The target was the phosphocarrier protein HPr from Carboxydocella.

Target sequence: MVQQTAAVKNPTGLHARPAALLIQAASRFKADIRLAKGEKEVDARSLMGILTLTARPGDILTVKASGEDAAQAVATITTLVQSPLDEM

Starting nanobody, numbered sequentially along the chain: QVQLVESGGGLVQAGGSLRLSCTASGRTSSIVSMAWFRQAPGKERDRVSAIFIVINYTWYHDSVKGRFTISRDNAKNTVYLQMNSLKPEDTAVYYCAAIAASPNIPGGPVEYWGQGTQVTVSS

A model of the two together, with the target as the first chain:
Amino acid sequence: MVQQTAAVKNPTGLHARPAALLIQAASRFKADIRLAKGEKEVDARSLMGILTLTARPGDILTVKASGEDAAQAVATITTLVQSPLDEM
Amino acid sequence: QVQLVESGGGLVQAGGSLRLSCTASGRTSSIVSMAWFRQAPGKERDRVSAIFIVINYTWYHDSVKGRFTISRDNAKNTVYLQMNSLKPEDTAVYYCAAIAASPNIPGGPVEYWGQGTQVTVSS
Repeated sequence: MVQQTAAVKNPTGLHARPAALLIQAASRFKADIRLAKGEKEVDARSLMGILTLTARPGDILTVKASGEDAAQAVATITTLVQSPLDEM
Repeated sequence: QVQLVESGGGLVQAGGSLRLSCTASGRTSSIVSMAWFRQAPGKERDRVSAIFIVINYTWYHDSVKGRFTISRDNAKNTVYLQMNSLKPEDTAVYYCAAIAASPNIPGGPVEYWGQGTQVTVSS
């Protein structure tokens, strides 16, 4: 298991559009990828899961992954969370 | 480790174009994103554009949208920044940066930086 914290930098939080990018990225890996905020933990491939985190700018998420490509998965997802993706 | 070498800077008249290149070497398979930053004298270093390799997603700062294009040649481990319609305000040292997966040890993704290349846009 590999994990890393990441601060949400998207100025509007993880609404549907940034969530879709996270899912697209997570789907490229074999690893099981989870996102956590506090005690809530959700599948990184689940749109409804990610939206239920209600992640807002400045919130700290934990990105967890296990499997063959877990290090690459964690690096990719943490970088996306910490990026201003809203203007895509 | 990852090493980054920028090239393509120079002096150009306003309205002109330049293409910057950044070639990565070393543990390039660990790279998840590459970006261009710029720093004008007396100012902080600002992110200009980025590319996320796995999903081939590109991002641009509002000040350069429609004028700059980031692209990648995967076979050469090279990213490019095509800068069109250059303005004097674009004058800065441009830095290439790469974000790479860290080992399984504490600490997040690792940042690597090039040495920078000067771009000067004269009016």

All structures and binding outcomes here were predicted by computer, and none came from an experiment.

The first step combined Tyr57Glu in the nanobody's CDR2 with Gly108Asp in CDR3. Tyr57 had rested against target Leu21 and Leu85, while Gly108 only grazed target Gln4. The pair was expected to make a much weaker binder than the start, and no reliable binding arrangement emerged. A carboxylate beside two leucines was probably costly to strip of water, though neither mutation was tried alone.

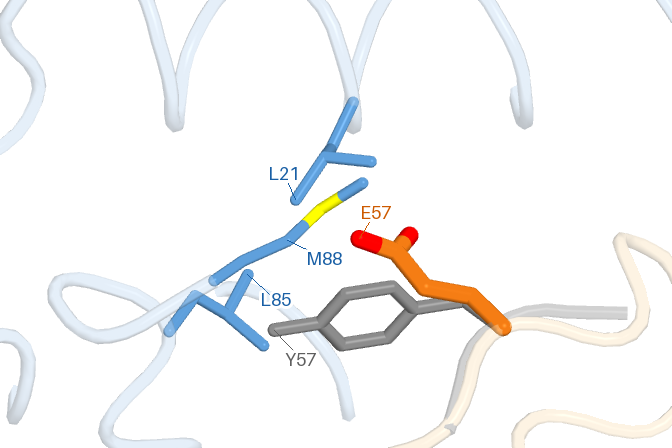
Tyr57Glu overlaid on the earlier pose near target Leu21, Leu85 and Met88, with the old side chain gray, the new one orange and target residues blue. Throughout, dashed lines are the polar contacts of just the one model drawn; some don't hold up in repeat predictions, and the text doesn't count them.

Ile55Asp, again made on the starting design, changed a CDR2 residue nestled among target Leu21, Gln24, Ala25 and Leu80. The prediction was a much weaker binder. The nanobody could not be placed with confidence, probably because a short, charged side chain suited this largely nonpolar patch between helices poorly.

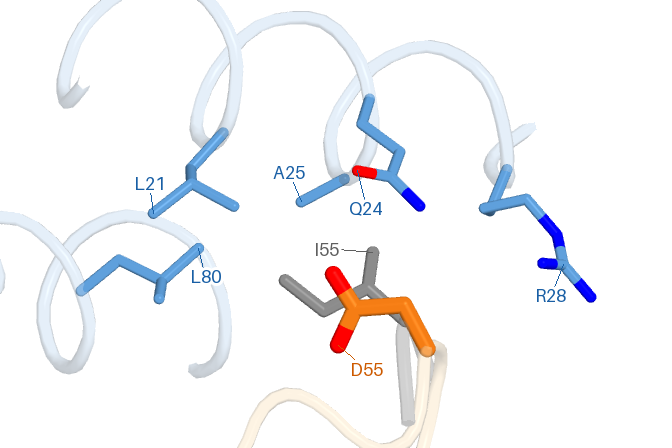
Ile55Asp overlaid on the earlier pose, with target Leu21, Gln24, Ala25, Arg28 and Leu80.

Pro109Val replaced a CDR3 proline that lay against target Ala75. This variant was expected to be a weaker binder. Val109 found no lasting contact and the nanobody shifted, gaining hydrogen bonds from its CDR3 backbone to target Gln4, Thr79 and Gln82 but losing the one from its Trp59 to the backbone of target Pro84. Proline's rigid ring may have helped set the loop's shape.

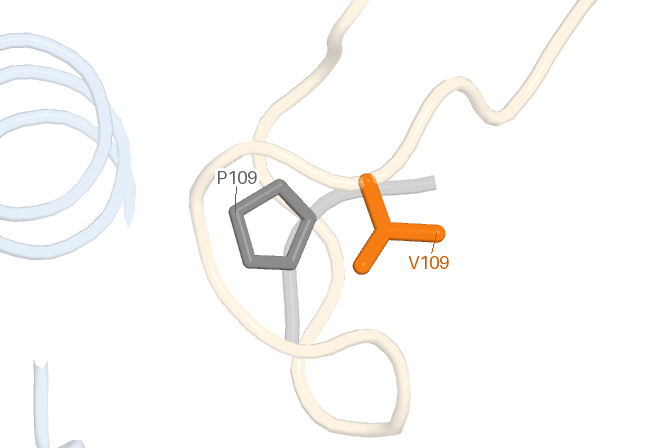
Pro109Val, with the old binder overlaid on the new pose.

Next came Ser29Leu in CDR1, where the serine's backbone had hydrogen-bonded to target Gln72. A stronger binder was expected, and this became the best design so far. Leu29 itself hardly reached Gln72, but binder Gly107 gained a backbone-to-backbone hydrogen bond with target Ala75. Any benefit therefore seemed indirect, perhaps through how the loops settled.

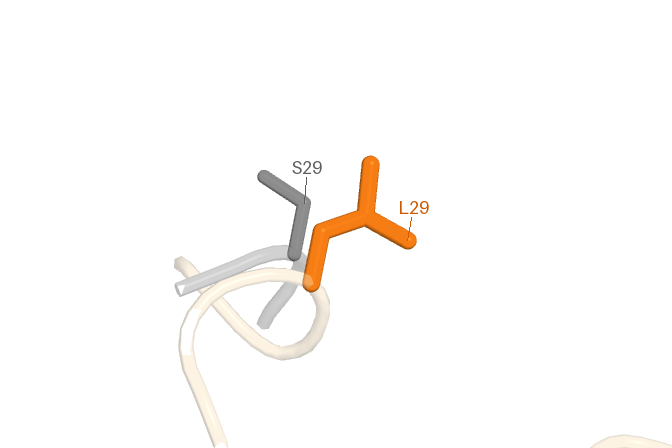
Ser29Leu, with no target residue near enough to draw.

On that design, Gly107Val altered the CDR3 glycine bonded to target Ala75. The result was expected to be a much weaker binder. Val107 merely brushed target Gln4, and the Ala75 bond disappeared. So did the backbone hydrogen bond from binder Ser30 to target Gln72, and the contacts of binder Pro106 and Pro109 with target Val2 and Thr78, respectively. The close approach probably needed glycine's small size or backbone freedom.

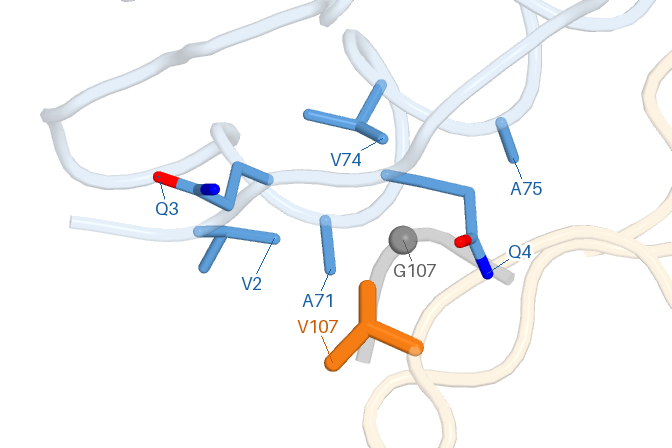
Gly107Val, with target Val2, Gln3, Gln4, Ala71, Val74 and Ala75.

Gly107Trp put a large aromatic ring at the same position, opposite target Ala75. It too was expected to give a much weaker binder. Trp107 only skimmed target Gln4, and although some contacts formed elsewhere, the Ala75 bond was lost along with hydrogen bonds to target Gln72 and Asp86. Two such different side chains faring alike suggested that glycine itself mattered.

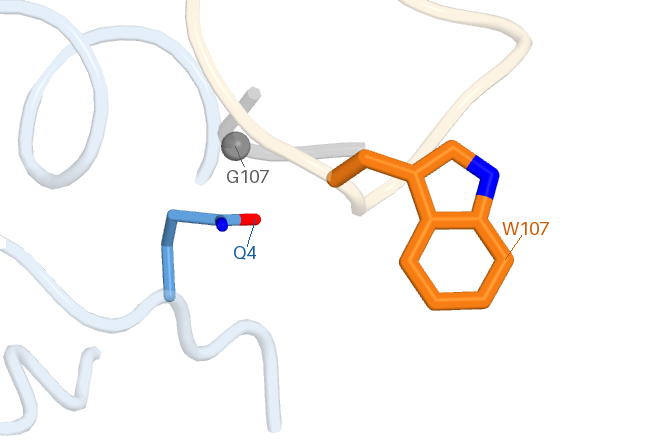
Gly107Trp near target Gln4, with the old binder overlaid on the new pose.

Ile55Val trimmed one carbon from the CDR2 side chain touching target Leu21, Gln24, Ala25 and Leu80. The variant was expected to be a weaker binder than the best design so far. Valine still met Gln24 and Ala25 but reached neither leucine, suggesting that this patch needed length as well as nonpolar character.

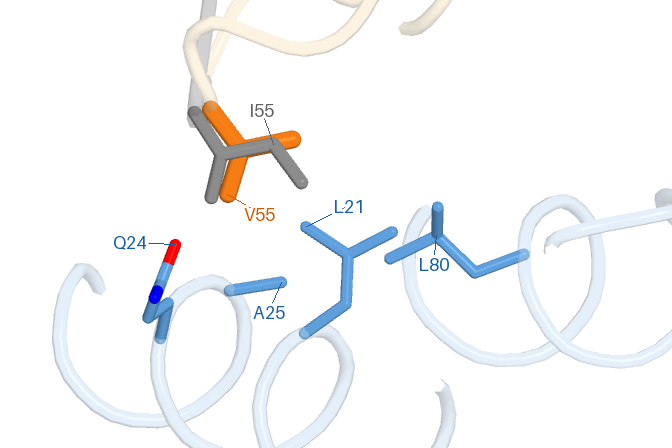
Ile55Val, with target Leu21, Gln24, Ala25 and Leu80.

Pro109Thr changed the CDR3 proline, which by now leaned on target Thr78. A much weaker binder was predicted. Threonine held no stable contact and the nanobody moved, forming new contacts but giving up others with target Gln72, Thr79 and Ser83. As with valine, losing the ring's restraint on the backbone was a plausible cause.

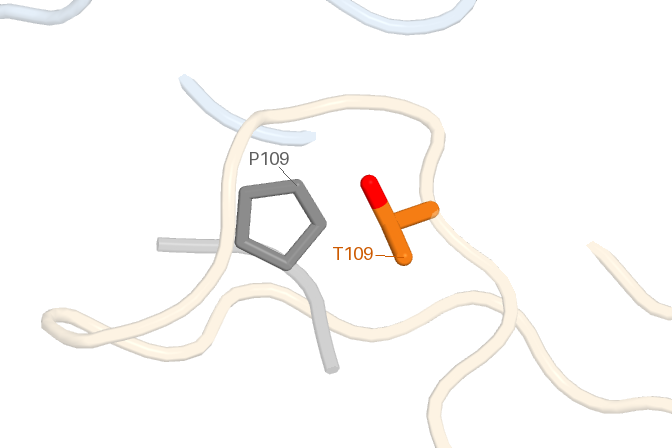
Pro109Thr, with the old binder overlaid on the new pose.

The following step paired Ala101Leu and Pro106Ile in CDR3. Ala101 had lightly touched target Gln72 and Ala75, and Pro106 had sat against target Val2. Together they were expected to yield a much weaker binder, with no dependable model of the complex. Crowding by leucine or a loosened loop could have been responsible.

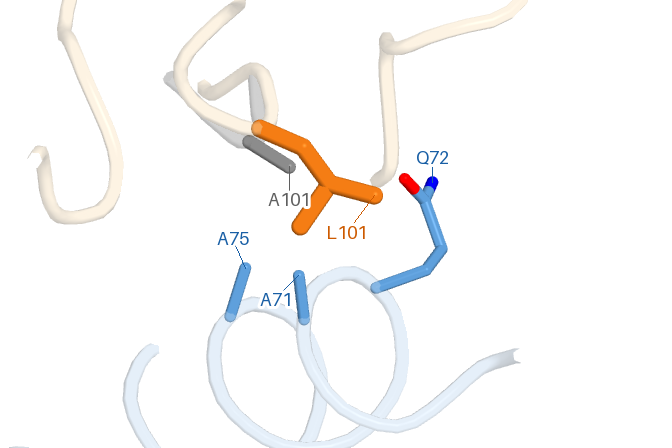
Ala101Leu overlaid on the earlier pose, with target Ala71, Gln72 and Ala75.

Tyr57Val removed a CDR2 tyrosine that contacted target Leu21 and Leu85 and hydrogen-bonded to the backbone of target Asp86. This was expected to be a stronger binder, and Val57 joined Leu29 in the best design so far. Binder Val57 and Phe52 both settled against target Met88, while binder Trp59 traded its hydrogen bond to target Pro84 for packing and a hydrogen bond with Glu87. A smaller side chain that stayed nonpolar may have let the target's C-terminal tail tuck in.

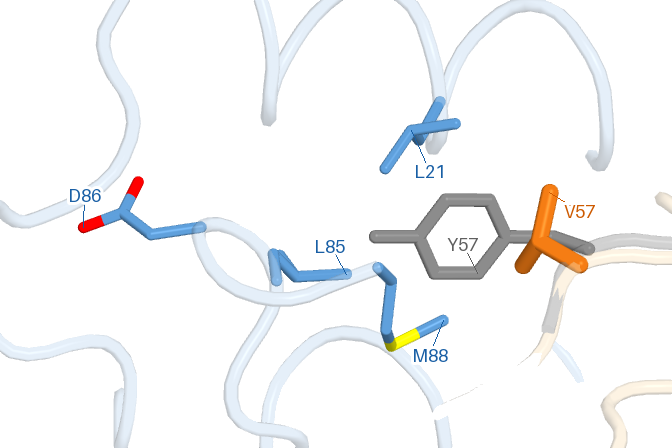
Tyr57Val, with target Leu21, Leu85, Asp86 and Met88.

Ile99Lys then placed a charge in CDR3 where isoleucine had pressed on target Thr79. On this background, a weaker binder was expected. Lysine made only glancing contact with target Thr79 and Gln82, and binder Ser30 and Gly107 lost their bonds to target Gln72 and Ala75. The cost may have come from loop rearrangement more than from the charge itself.

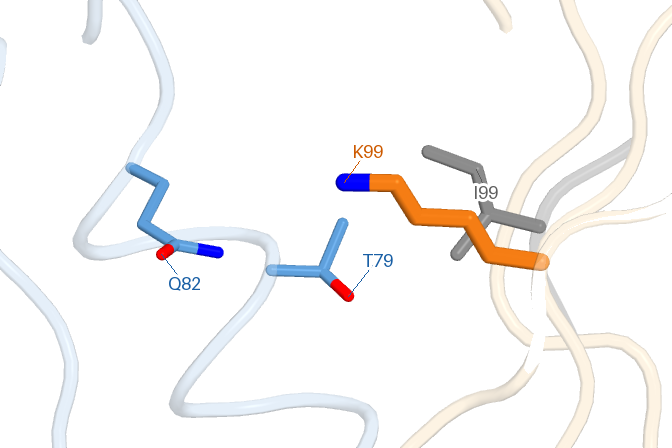
Ile99Lys, with target Thr79 and Gln82.

Ile31Asn in CDR1 was tried together with Ile99Tyr in CDR3. Ile31 had just reached target Gln72, and Ile99 had lain on target Thr79. The double mutant was expected to be a much weaker binder. Its placement was too uncertain to show whether the added polarity or the added bulk was responsible.

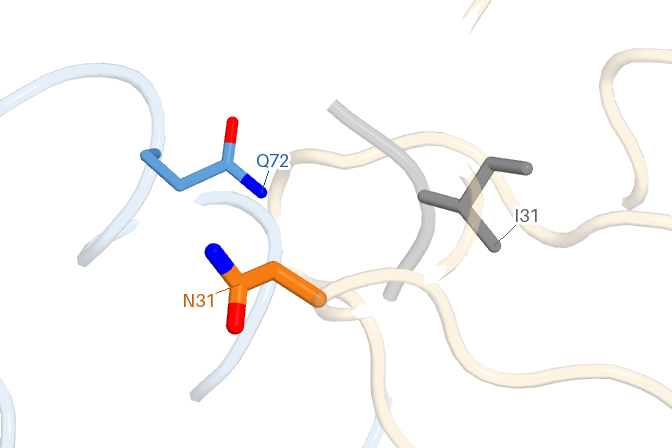
Ile31Asn overlaid on the earlier pose, with target Gln72.

Another step combined Leu29Phe, at the CDR1 residue grazing target Gln72, with Ile99Val, at the CDR3 contact with target Thr79. The expectation was a weaker binder. Phe29 gained a backbone hydrogen bond to Gln72, but Val99 scarcely reached Thr79, binder Val32 lost that contact, and the bonds from binder Ser30 and Gly107 vanished. Thinner packing around Thr79 may have contributed, though the two mutations were not separated.

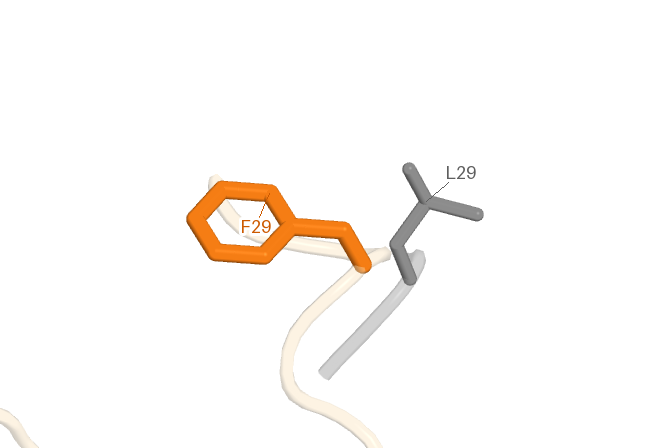
Leu29Phe, with no target residue near enough to draw.

Ser30Ile changed the CDR1 serine whose backbone bonded to target Gln72. It was expected to produce a much weaker binder. Isoleucine lay against Gln72 without that hydrogen bond, and binder Gly107 lost its bond to target Ala75. The bulky, branched side chain probably disturbed how the backbone sat against the helix.

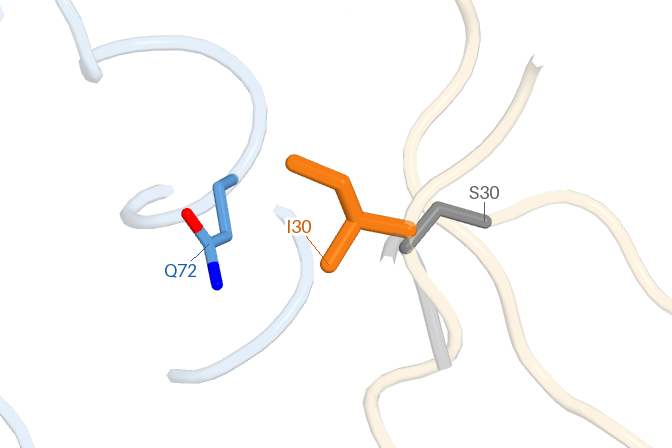
Ser30Ile, with target Gln72.

Pro106Ala replaced a CDR3 proline whose backbone now hydrogen-bonded to target Gln4. This variant was predicted to be a weaker binder. Alanine kept no consistent contact, binder Val32 and Ile99 came away from target Thr79, and binder Gly107 again lost its bond. A more flexible loop could account for such widespread effects.

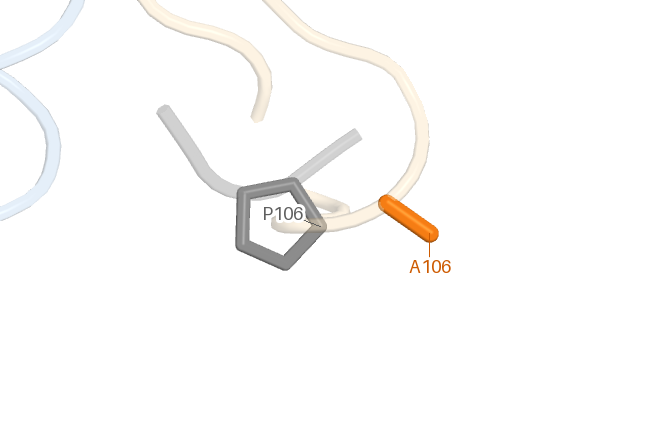
Pro106Ala, with the old binder overlaid on the new pose.

Leu29Ser and Ile99Lys were then made together, changing the CDR1 leucine that brushed target Gln72 and the CDR3 isoleucine on target Thr79. The combination was expected to be a stronger binder and became the best design so far. Ser29 only grazed Gln72, and Lys99 only grazed target Thr79 and Gln82, so the contacts did not explain the gain. Since lysine had been unfavorable alongside Leu29, the two positions appeared to depend on each other.

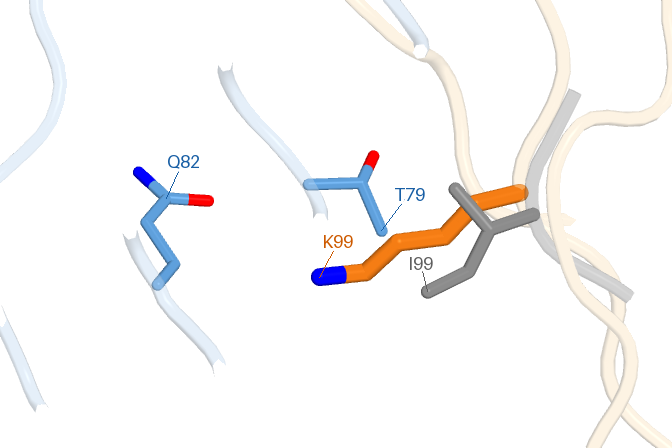
Ile99Lys, with target Thr79 and Gln82.

Phe52Arg and Ile55Phe changed two CDR2 residues at once. Phe52 had covered target Thr79, Leu80, Ser83 and Met88, and Ile55 had met target Gln24, Ala25 and Leu80. A much weaker binder was expected, and no trustworthy pose was found. A buried charge at position 52, an oversized ring at 55, or both could have spoiled the fit.

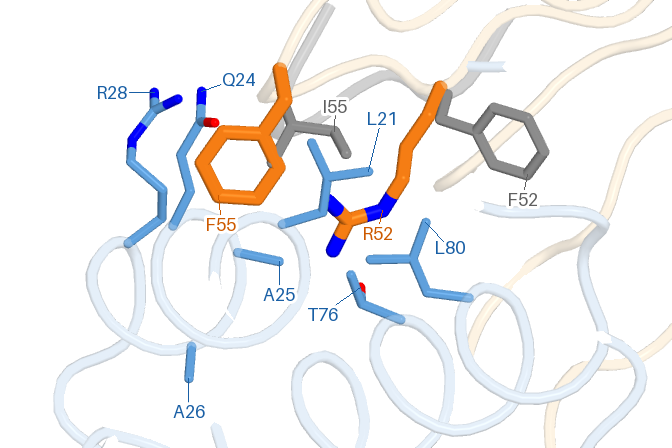
Phe52Arg and Ile55Phe overlaid on the earlier pose, with target residues including Leu21, Gln24, Ala25, Thr76 and Leu80.

The best design overall carried Tyr57Val and Ile99Lys, with position 29 back to serine. It was expected to be a much stronger binder than the start, and its interface was modelled with confidence.

Final sequence: QVQLVESGGGLVQAGGSLRLSCTASGRTSSIVSMAWFRQAPGKERDRVSAIFIVINVTWYHDSVKGRFTISRDNAKNTVYLQMNSLKPEDTAVYYCAAKAASPNIPGGPVEYWGQGTQVTVSS

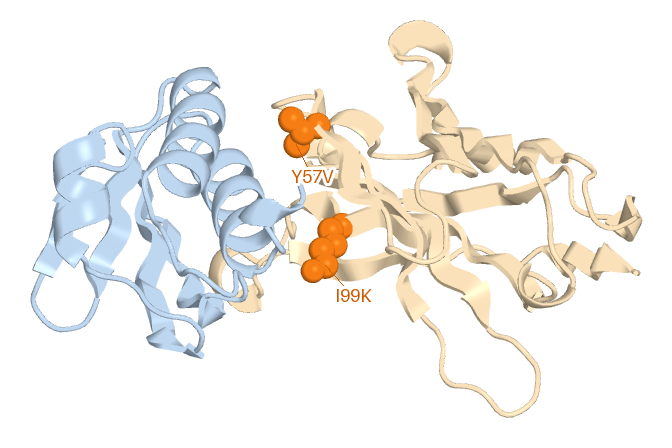
The final complex, with the target pale blue, the binder pale orange and the side chains changed by Tyr57Val and Ile99Lys as orange spheres.

Overall, the predictions favored a nonpolar CDR2 face against the target's helices: Phe52 over target Thr79 and Leu80, Val54 against target Arg28 and Phe29, and a full-length Ile55 reaching target Gln24, Ala25 and Leu80. At the target's tail, they favored a small hydrophobic residue at binder position 57 beside Met88, with binder Trp59 meeting Pro84, Glu87 and Met88. Along the target helix from Gln72 to Thr79, the preferred binder kept Ser30 with its backbone hydrogen bond and the compact side chains of Val32, Ala101 and Pro109. Lys99 was favored only together with Ser29.

The predictions disfavored replacing the binder's Pro106, Gly107 or Pro109, which probably shaped CDR3, and putting isoleucine at position 30. Every variant with a charge at binder position 52, 55 or 57 was also expected to bind much more weakly, although only Ile55Asp isolated that effect.